# A minibinder against a SnoaL-like protein from Cytophagales

Target, a SnoaL-like domain-containing protein: MTTFLTGCTFVVLNPIKKFKSTKTMKTAKEIVMNYMQEVWVNRRVDAIDRYISPQTFIQHNPNLDNGREALKQFLPYLFGTIMPQGSWEVKRVIAENDLVVVHSLAVAASGHRGTAVVDIFRVDDNQIVEHWDLSHEVPDTTRSGNPIV

Starting minibinder: QKVDEKKLTFSDFKKAFGIPPSQSIEDFLKNPENAKKVQDEFQRYYKEQGQAGSLEAQLFESPEKLTKIFGGQEDDEPAPSFMRPALARKLQ

Backbone model:
């Protein structure tokens, strides 16, 4: 049991919990990592329904509409047209509270440099409910010699 | 004129590029000059939005990818969201 008191704030935690667990608690990080693995790495577009809320999916990508259906409409174009022989590789995952940041490399085909992608997700009630992203084409070289992924 | 992006269809795609209702988008794109017109318009839009390097923009980078976008759509089918802003702009 841990109780924390600070001079400016009071945080009182009563960690004595009784669990007759009927399900495993999942962190936002675990939810997003499983989502990325099934949908983006394994290309299981229908798995979106297990991870993204059917009621709320706030989309900040400037090219996509709100809602998981818009994403489900796009992914066949991505996997079928842009990268039919490509891959999606998760590089780094950072999480704090309900926000998860995923750094990935998306490669259209073997030998292609690819696109660096950063995705930010918000998780609420074990469902993904919000998404931002940024991307940058992987250059041939960098001034430092270090790769952008 | 205001265009409601949420209601754009592939019929509106045809209007934007001057494609007769009786001609399929696939047949229109078999002409390389027509394919280039479509590519240039979408590439220009994505470049102006700072999105030329986006995954969505890659759909419009070659005639091969462009053909894959347009196989089998019906005129009354909704245009995908990643096309709608560019179409709305062109219809203005």
């Amino acid at each position: 049991m841990t109780t924390f008191l600070t001079g400016c704030t009071f945080v009182v935690l009563n960690p004595i919990k009784k669990f007759k667990s009927t399900k495993t608690m999942k962190t936002a990080k675990e939810i997003v990592m499983n989502y990325m693995q099934e949908v983006w790495v394994n290309r299981r577009v229908d798995a979106i329904d297990r991870y993204i809320s059917p009621q709320t999916f706030i989309q900040h990508n400037p090219n996509l509409d709100n809602g998981r259906e818009a994403l489900k409409q796009f992914l066949p174009y991505l996997f079928g047209t842009i990268m039919p022989q490509g891959s999606w590789e998760v590089k780094r995952v950072i999480a704090e509270n309900d926000l998860v940041v995923v750094h990935s490399l998306a490669v259209a085909a073997s030998g292609h440099r690819g696109t660096a992608v950063v995705d930010i997700f918000r998780v609420d009630d074990n469902q993904i409910v919000e998404h931002w992203d940024l991307s940058h084409e992987v250059p041939d070289t960098t001034r430092s010699g270090n790769p952008i992924v | 004129q205001k265009v409601d992006e949420k209601k754009l269809t592939f019929s509106d795609f045809k209007k934007a590029f001057g494609i007769p209702p009786s001609q399929s988008i696939e047949d229109f794109l078999k002409n390389p000059e027509n394919a280039k017109k479509v590519q240039d318009e979408f590439q220009r839009y994505y470049k102006e939005q700072g999105q030329a390097g986006s995954l969505e923009a890659q759909l419009f980078e070659s005639p091969e990818k462009l053909t894959k976008i347009f196989g089998g759509q019906e005129d009354d089918e909704p245009a995908p969201s990643f096309m709608r802003p560019a179409l709305a702009r062109k219809l203005q």

The site combined a largely hydrophobic helical patch on the target (Phe74, Tyr77, Leu78, Thr81 and Ile82) with a mostly polar loop running from Asn61 to Asp65. The binder presented Leu55, Glu56, Gln58 and Leu59 from helix 4, with helices 3, 5 and 6 covering the flanks. All structures and binding outcomes described here were computed, not measured. Each step made one or two replacements in the running best, initially the starting binder, and was judged against it.

## Helix 4 and its neighbours

The first step, Glu56Gln/Pro80Ser, was predicted to diminish binding. Glu56 had hydrogen-bonded to the target's Asn61 and Asn63 and rested against its Phe74, while Pro80 had lain against its Gln73 and Tyr77. The variant could not be placed reliably, so neither the lost charge nor the more flexible loop could be singled out.

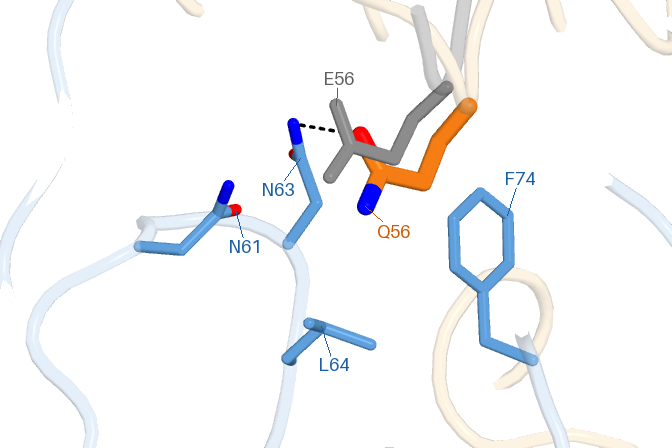
Glu56Gln beside the target's Asn61, Asn63, Leu64 and Phe74, with the old side chain gray, the new one orange and target residues blue. In every panel, a dashed line is a polar contact in that particular model; only those that persist from model to model count as bonds in the text.

Ile69Met/Phe82His left predicted affinity about the same and was not kept. Methionine held the contact with the target's Tyr77 and also reached Thr81. Histidine stayed against the target's Phe74 and Tyr77 but lost touch with Asn63, including a hydrogen bond between backbones. Another flat ring thus seemed tolerable at binder position 82, at least alongside Met69.

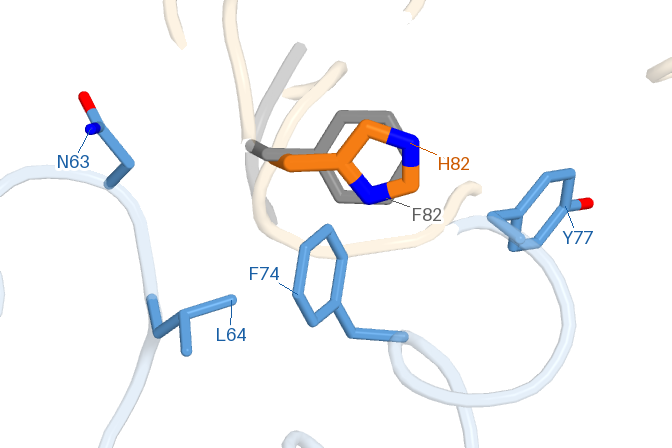
Phe82His with the target's Asn63, Leu64, Phe74 and Tyr77.

Predicted affinity decreased sharply with Leu59Gln/Gln73Leu, and no dependable binding arrangement emerged. Leu59 had nestled among the target's Tyr77, Thr81 and Ile82, whereas the binder's Gln73 had only grazed Tyr77. Putting a polar amide into that hydrophobic patch was the likelier cause, though the two replacements were not separated.

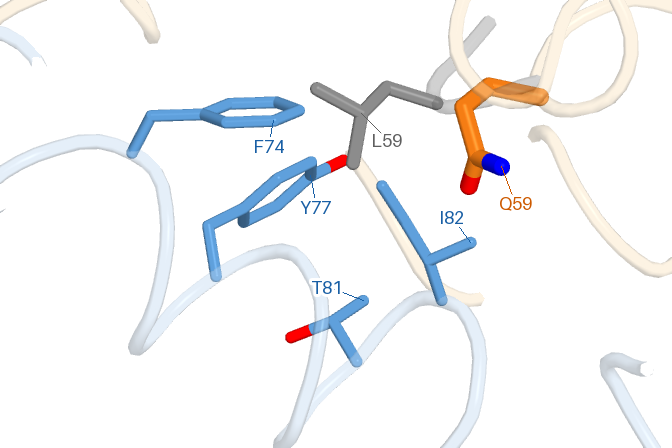
Leu59Gln with the target's Phe74, Tyr77, Thr81 and Ile82.

Ser54Thr made no appreciable difference to predicted binding and was set aside. Serine had brushed the target's Asn63 and Ser135, and threonine brushed only Ser135. The target's Asn63 lost a hydrogen bond to Glu56 but gained one, through its backbone, to the binder's Ser81. The extra methyl group apparently found little to do at this margin.

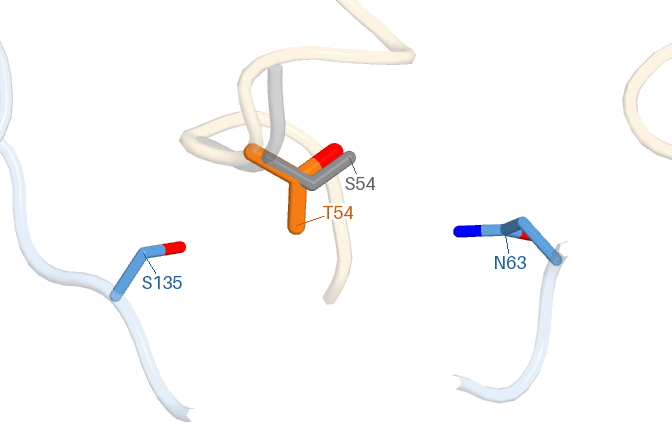
Ser54Thr near the target's Asn63 and Ser135.

Glu56Phe/Gln58Lys was predicted to boost binding and became the running best. Phenylalanine gave up the glutamate's hydrogen bonds but fitted against the target's Asn61, Asn63, Leu64 and Phe74. Lysine stayed beside the target's Ile82 and traded a hydrogen bond to Thr115 for a salt bridge with Glu137. Burying a ring in place of a carboxylate and pairing opposite charges were both plausible gains, evidently enough to offset lost contacts at the binder's Tyr46, Gln51 and Leu55.

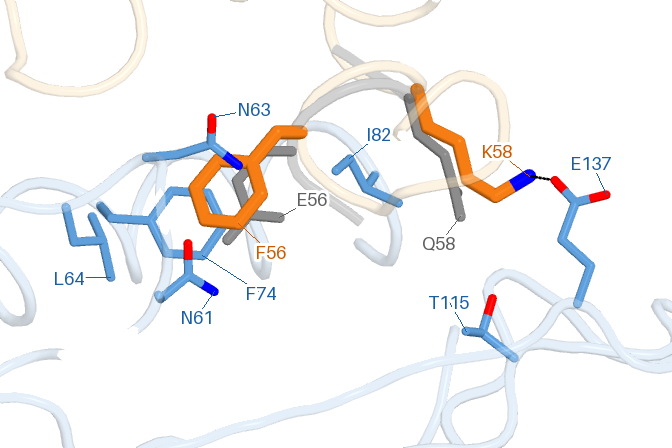
Glu56Phe/Gln58Lys among the target's Asn63, Leu64, Phe74, Ile82 and Glu137.

## Helices 5 and 6 along the rim

The next step, Lys68Tyr/Pro80Leu, was expected to hurt. Tyrosine spread over the target's Tyr77, Gly80 and Thr81, where lysine had met only Thr81, and leucine kept the proline's partners. However, the binder's Ser81 and Phe82 both lost hydrogen bonds to the backbone of the target's Asn63. Removing the proline may have altered how helix 6 began, at a cost the broader contact did not repay.

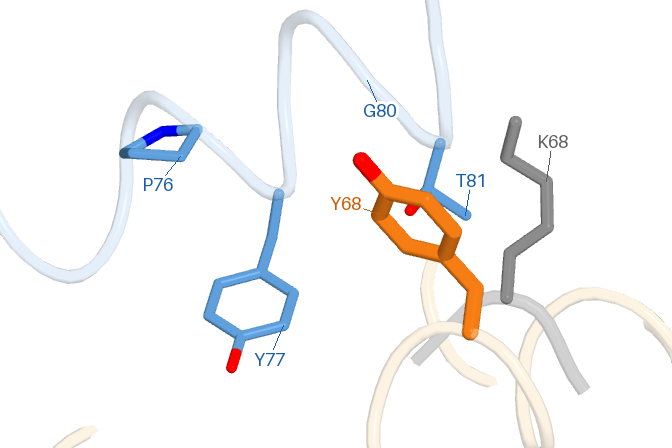
Lys68Tyr with the target's Pro76, Tyr77, Gly80 and Thr81.

With Lys68Arg/Ile69Trp, predicted affinity also decreased. Arginine left the target's Thr81 and merely skimmed Gly80 and Pro84, while tryptophan covered both Tyr77 and Thr81. Methionine had reached the same pair without an overall penalty, so the indole's bulk or the withdrawal of residue 68 may have been responsible.

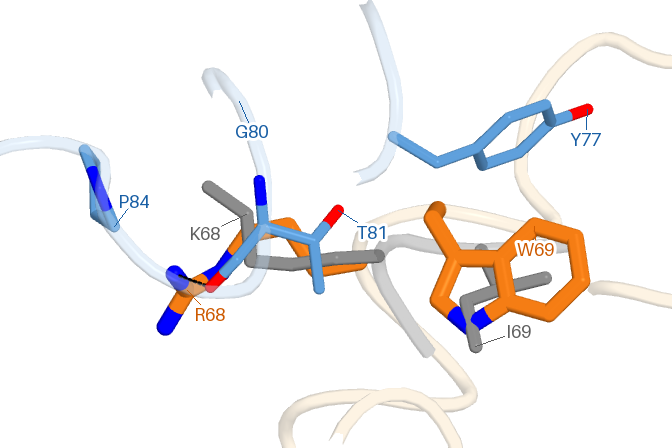
Ile69Trp and Lys68Arg beside the target's Tyr77, Gly80, Thr81 and Pro84.

Phe82Leu/Arg84Phe was predicted to diminish binding. Leucine retained the target's Phe74 but no longer reached Tyr77 or Asn63. Phenylalanine at position 84 found no lasting partner, whereas arginine had formed a salt bridge with the target's Asp65. Helix 6 had lost both aromatic contact and a charge pair, and either could have mattered.

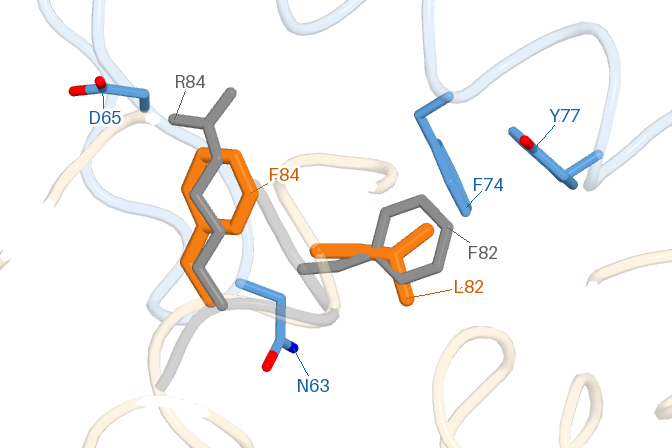
Phe82Leu/Arg84Phe with the target's Asn63, Asp65, Phe74 and Tyr77.

## Around Asn63 and the hydrophobic patch

Tyr46Ser/Lys58Tyr was expected to hurt badly, and the position of the binder became uncertain. Tyr46 had only lightly touched the target's Asn63, but a ring that large may also have supported the binder's own fold. Tyrosine at position 58 could not replace the lysine's charge pairing with the target's Glu137.

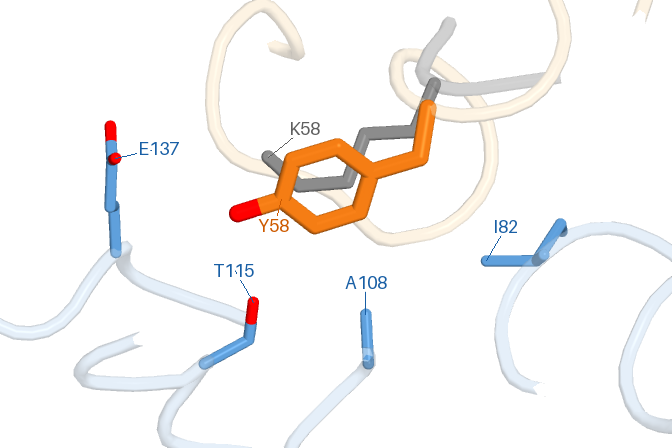
Lys58Tyr near the target's Ile82, Ala108, Thr115 and Glu137.

A large decrease in predicted affinity followed Phe56Leu/Phe82Ile, again without a trustworthy model of the complex. Both phenylalanines had contacted the target's Asn63 and Phe74, with Phe56 also reaching Leu64 and Phe82 reaching Tyr77. Since the new side chains were hydrophobic too, the result suggested that ring size and flatness mattered in at least one position.

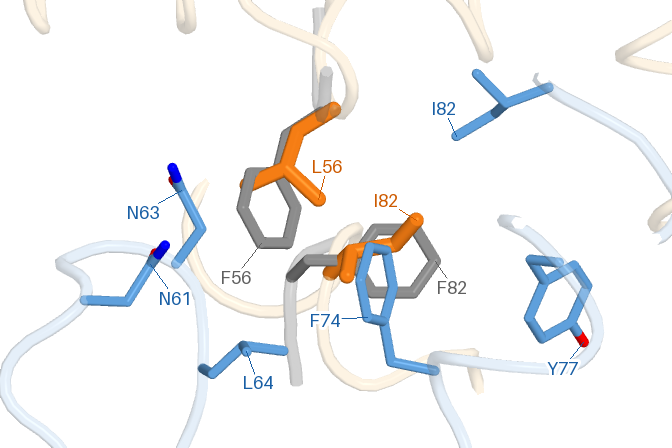
Phe56Leu/Phe82Ile with the target's Asn63, Leu64, Phe74 and Tyr77.

Tyr46Phe increased predicted affinity and was carried forward. Without its hydroxyl, the ring settled against the target's Asn63. The binder's Gln49 took over from Gln51 in hydrogen-bonding to that residue, while Gln51 engaged the target's strand at Ser135 and His136. The binder's Lys68 and Ser81 each lost a contact. This single replacement could be credited with the gain, which probably came from closer seating of helices 3 and 4.

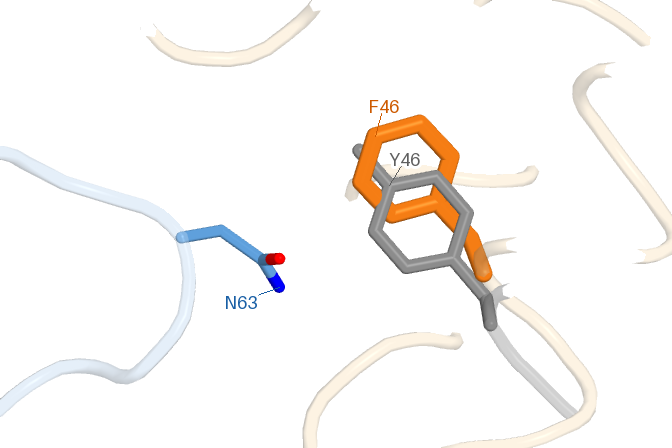
Tyr46Phe beside the target's Asn63.

Leu59Phe/Pro80Thr was predicted to diminish binding. Phenylalanine added the target's Phe74 and Leu78 to the leucine's partners, but the binder's Gln51 lost its hold on Ser135, His136 and Glu137. Threonine made only slight contact with the target's Tyr77, where proline had sat firmly. The larger residue at position 59 may have levered helix 4 away from the strand.

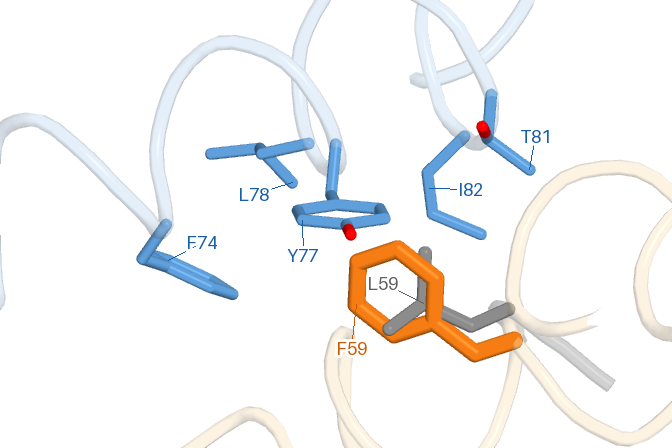
Leu59Phe among the target's Phe74, Tyr77, Leu78, Thr81 and Ile82.

Predicted affinity decreased steeply with Phe46Tyr/Leu59Pro, which yielded no credible placement on the target. Tyrosine at position 46 had been compatible with a well-defined complex earlier, so proline was the stronger suspect. It removed the leucine's reach into the hydrophobic patch and, lacking a backbone NH, probably distorted helix 4.

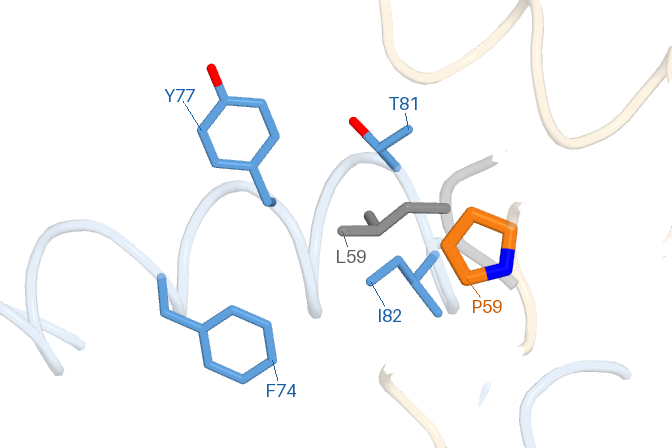
Leu59Pro with the target's Phe74, Tyr77, Thr81 and Ile82.

Phe46Trp/Leu59Met was expected to hurt considerably. Tryptophan still lay against the target's Asn63, and methionine exchanged Thr81 for Phe74 while keeping Tyr77 and Ile82. The binder's Gln49 lost its hydrogen bond, and Gln51 returned from Ser135 and His136 to Asn63. This undid much of the arrangement that came with Phe46, although the contacts did not explain so large a decrease.

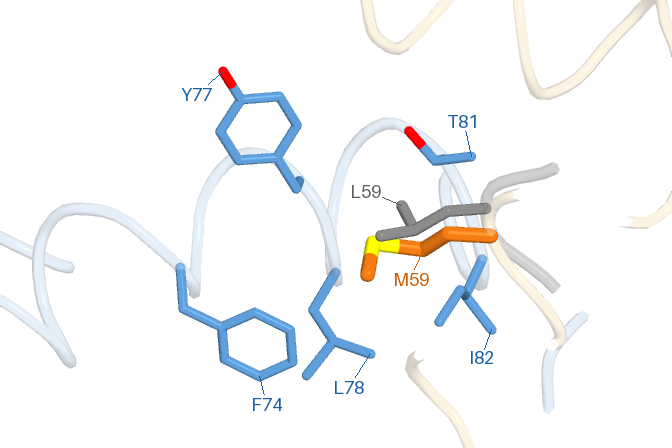
Leu59Met beside the target's Phe74, Tyr77, Leu78, Thr81 and Ile82.

Phe46Ile/Gln73Val was likewise predicted to diminish binding greatly. Neither new side chain stayed in touch with the target, and the same Gln49 and Gln51 contacts disappeared. Because the binder's Gln73 had been marginal, the more likely explanation was that a short, branched isoleucine could not cover the target's Asn63 as the ring had.

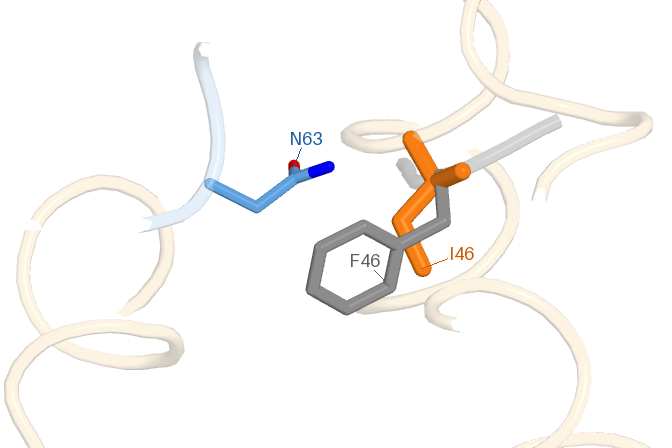
Phe46Ile near the target's Asn63.

## The loop before helix 6 and the patch edge

Ala79Leu/Ser81Arg was expected to help and became the running best. Arginine gave up one of the serine's hydrogen bonds to the target's Gln73 but kept the backbone one, and it lay along the target's Asp65 to form a salt bridge. Residue 79 had no persistent target contact before or after. The charge pair was the natural explanation, though an indirect effect of leucine could not be excluded.

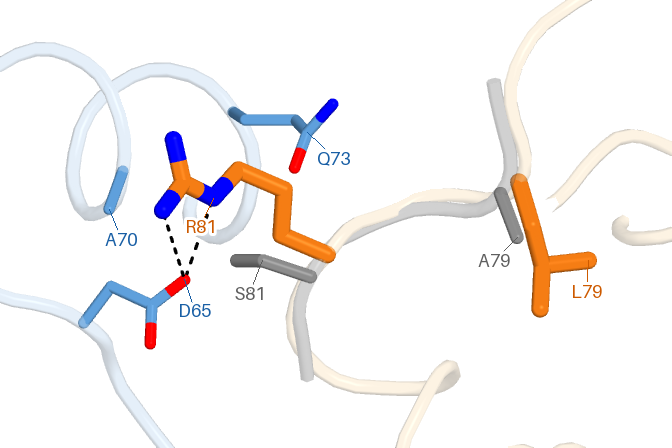
Ser81Arg and Ala79Leu with the target's Asp65, Ala70 and Gln73.

Phe46Asn/Pro80Ile brought a severe decrease in predicted affinity. Asparagine lost the ring's contact with the target's Asn63, and isoleucine lost the proline's contact with Tyr77. The binder shifted, bringing Leu55 against the target's Trp88 and Ala106 while Gln51 left Ser135 and His136. The two original residues, on separate flanks, may together have fixed its orientation.

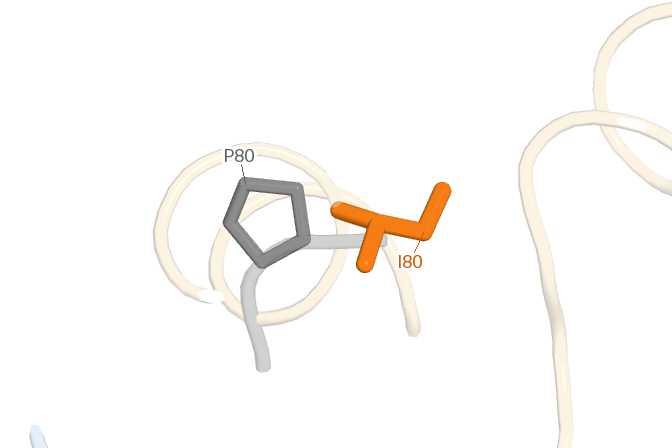
Pro80Ile, with the old binder laid onto the new pose and no target residue close enough to be drawn.

Leu59Phe/Lys68Arg was predicted to diminish binding. Arginine hydrogen-bonded to the backbone of the target's Thr81, where lysine had used Gly80. Phenylalanine again touched more of the hydrophobic patch, and the binder's Gln51 again lost Ser135, His136 and Glu137. The recurrence of that loss with a different accompanying replacement suggested that the ring was too bulky for position 59.

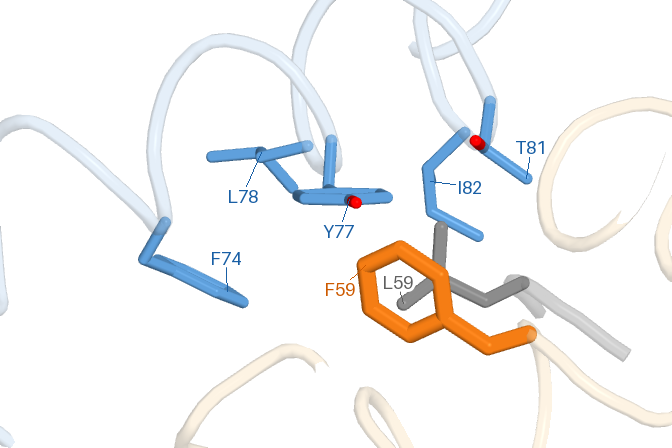
Leu59Phe against the target's Phe74, Tyr77, Leu78, Thr81 and Ile82.

## What the target wants from a binder

The best design overall carried Tyr46Phe/Glu56Phe/Gln58Lys/Ala79Leu/Ser81Arg. It had a confidently modelled interface and was predicted to bind far better than the starting binder.

Final minibinder: QKVDEKKLTFSDFKKAFGIPPSQSIEDFLKNPENAKKVQDEFQRYFKEQGQAGSLFAKLFESPEKLTKIFGGQEDDEPLPRFMRPALARKLQ

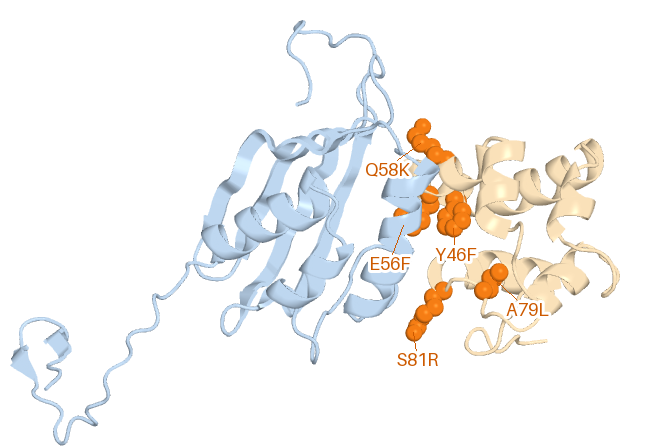
The final complex, with the target pale blue, the binder pale orange and side chains that differ from the start as orange spheres.

The predictions favored a closely fitted hydrophobic centre: rings at binder positions 56 and 82 against the target's Phe74, leucines at 55 and 59 beside its Ile82, and Ile69 and Pro80 over its Tyr77. At position 46 they favored phenylalanine against the target's Asn63, with Gln49 bonding to that residue and Gln51 to the neighbouring strand.

At the edges, they favored positive side chains, notably Arg81 paired with the target's Asp65. Lys58 also belonged to an improving pair, although the final model showed it against the target's Ile82, with Ser54 bonding to Glu137 instead.

The predictions disfavored designs that replaced Leu59 or Pro80, put aliphatic residues in place of the rings at 56 and 82, or moved away from phenylalanine at 46. Most of that evidence came from paired replacements, so individual blame remained an inference. Extra bulk was best avoided where it enlarged one contact at the expense of hydrogen bonds elsewhere.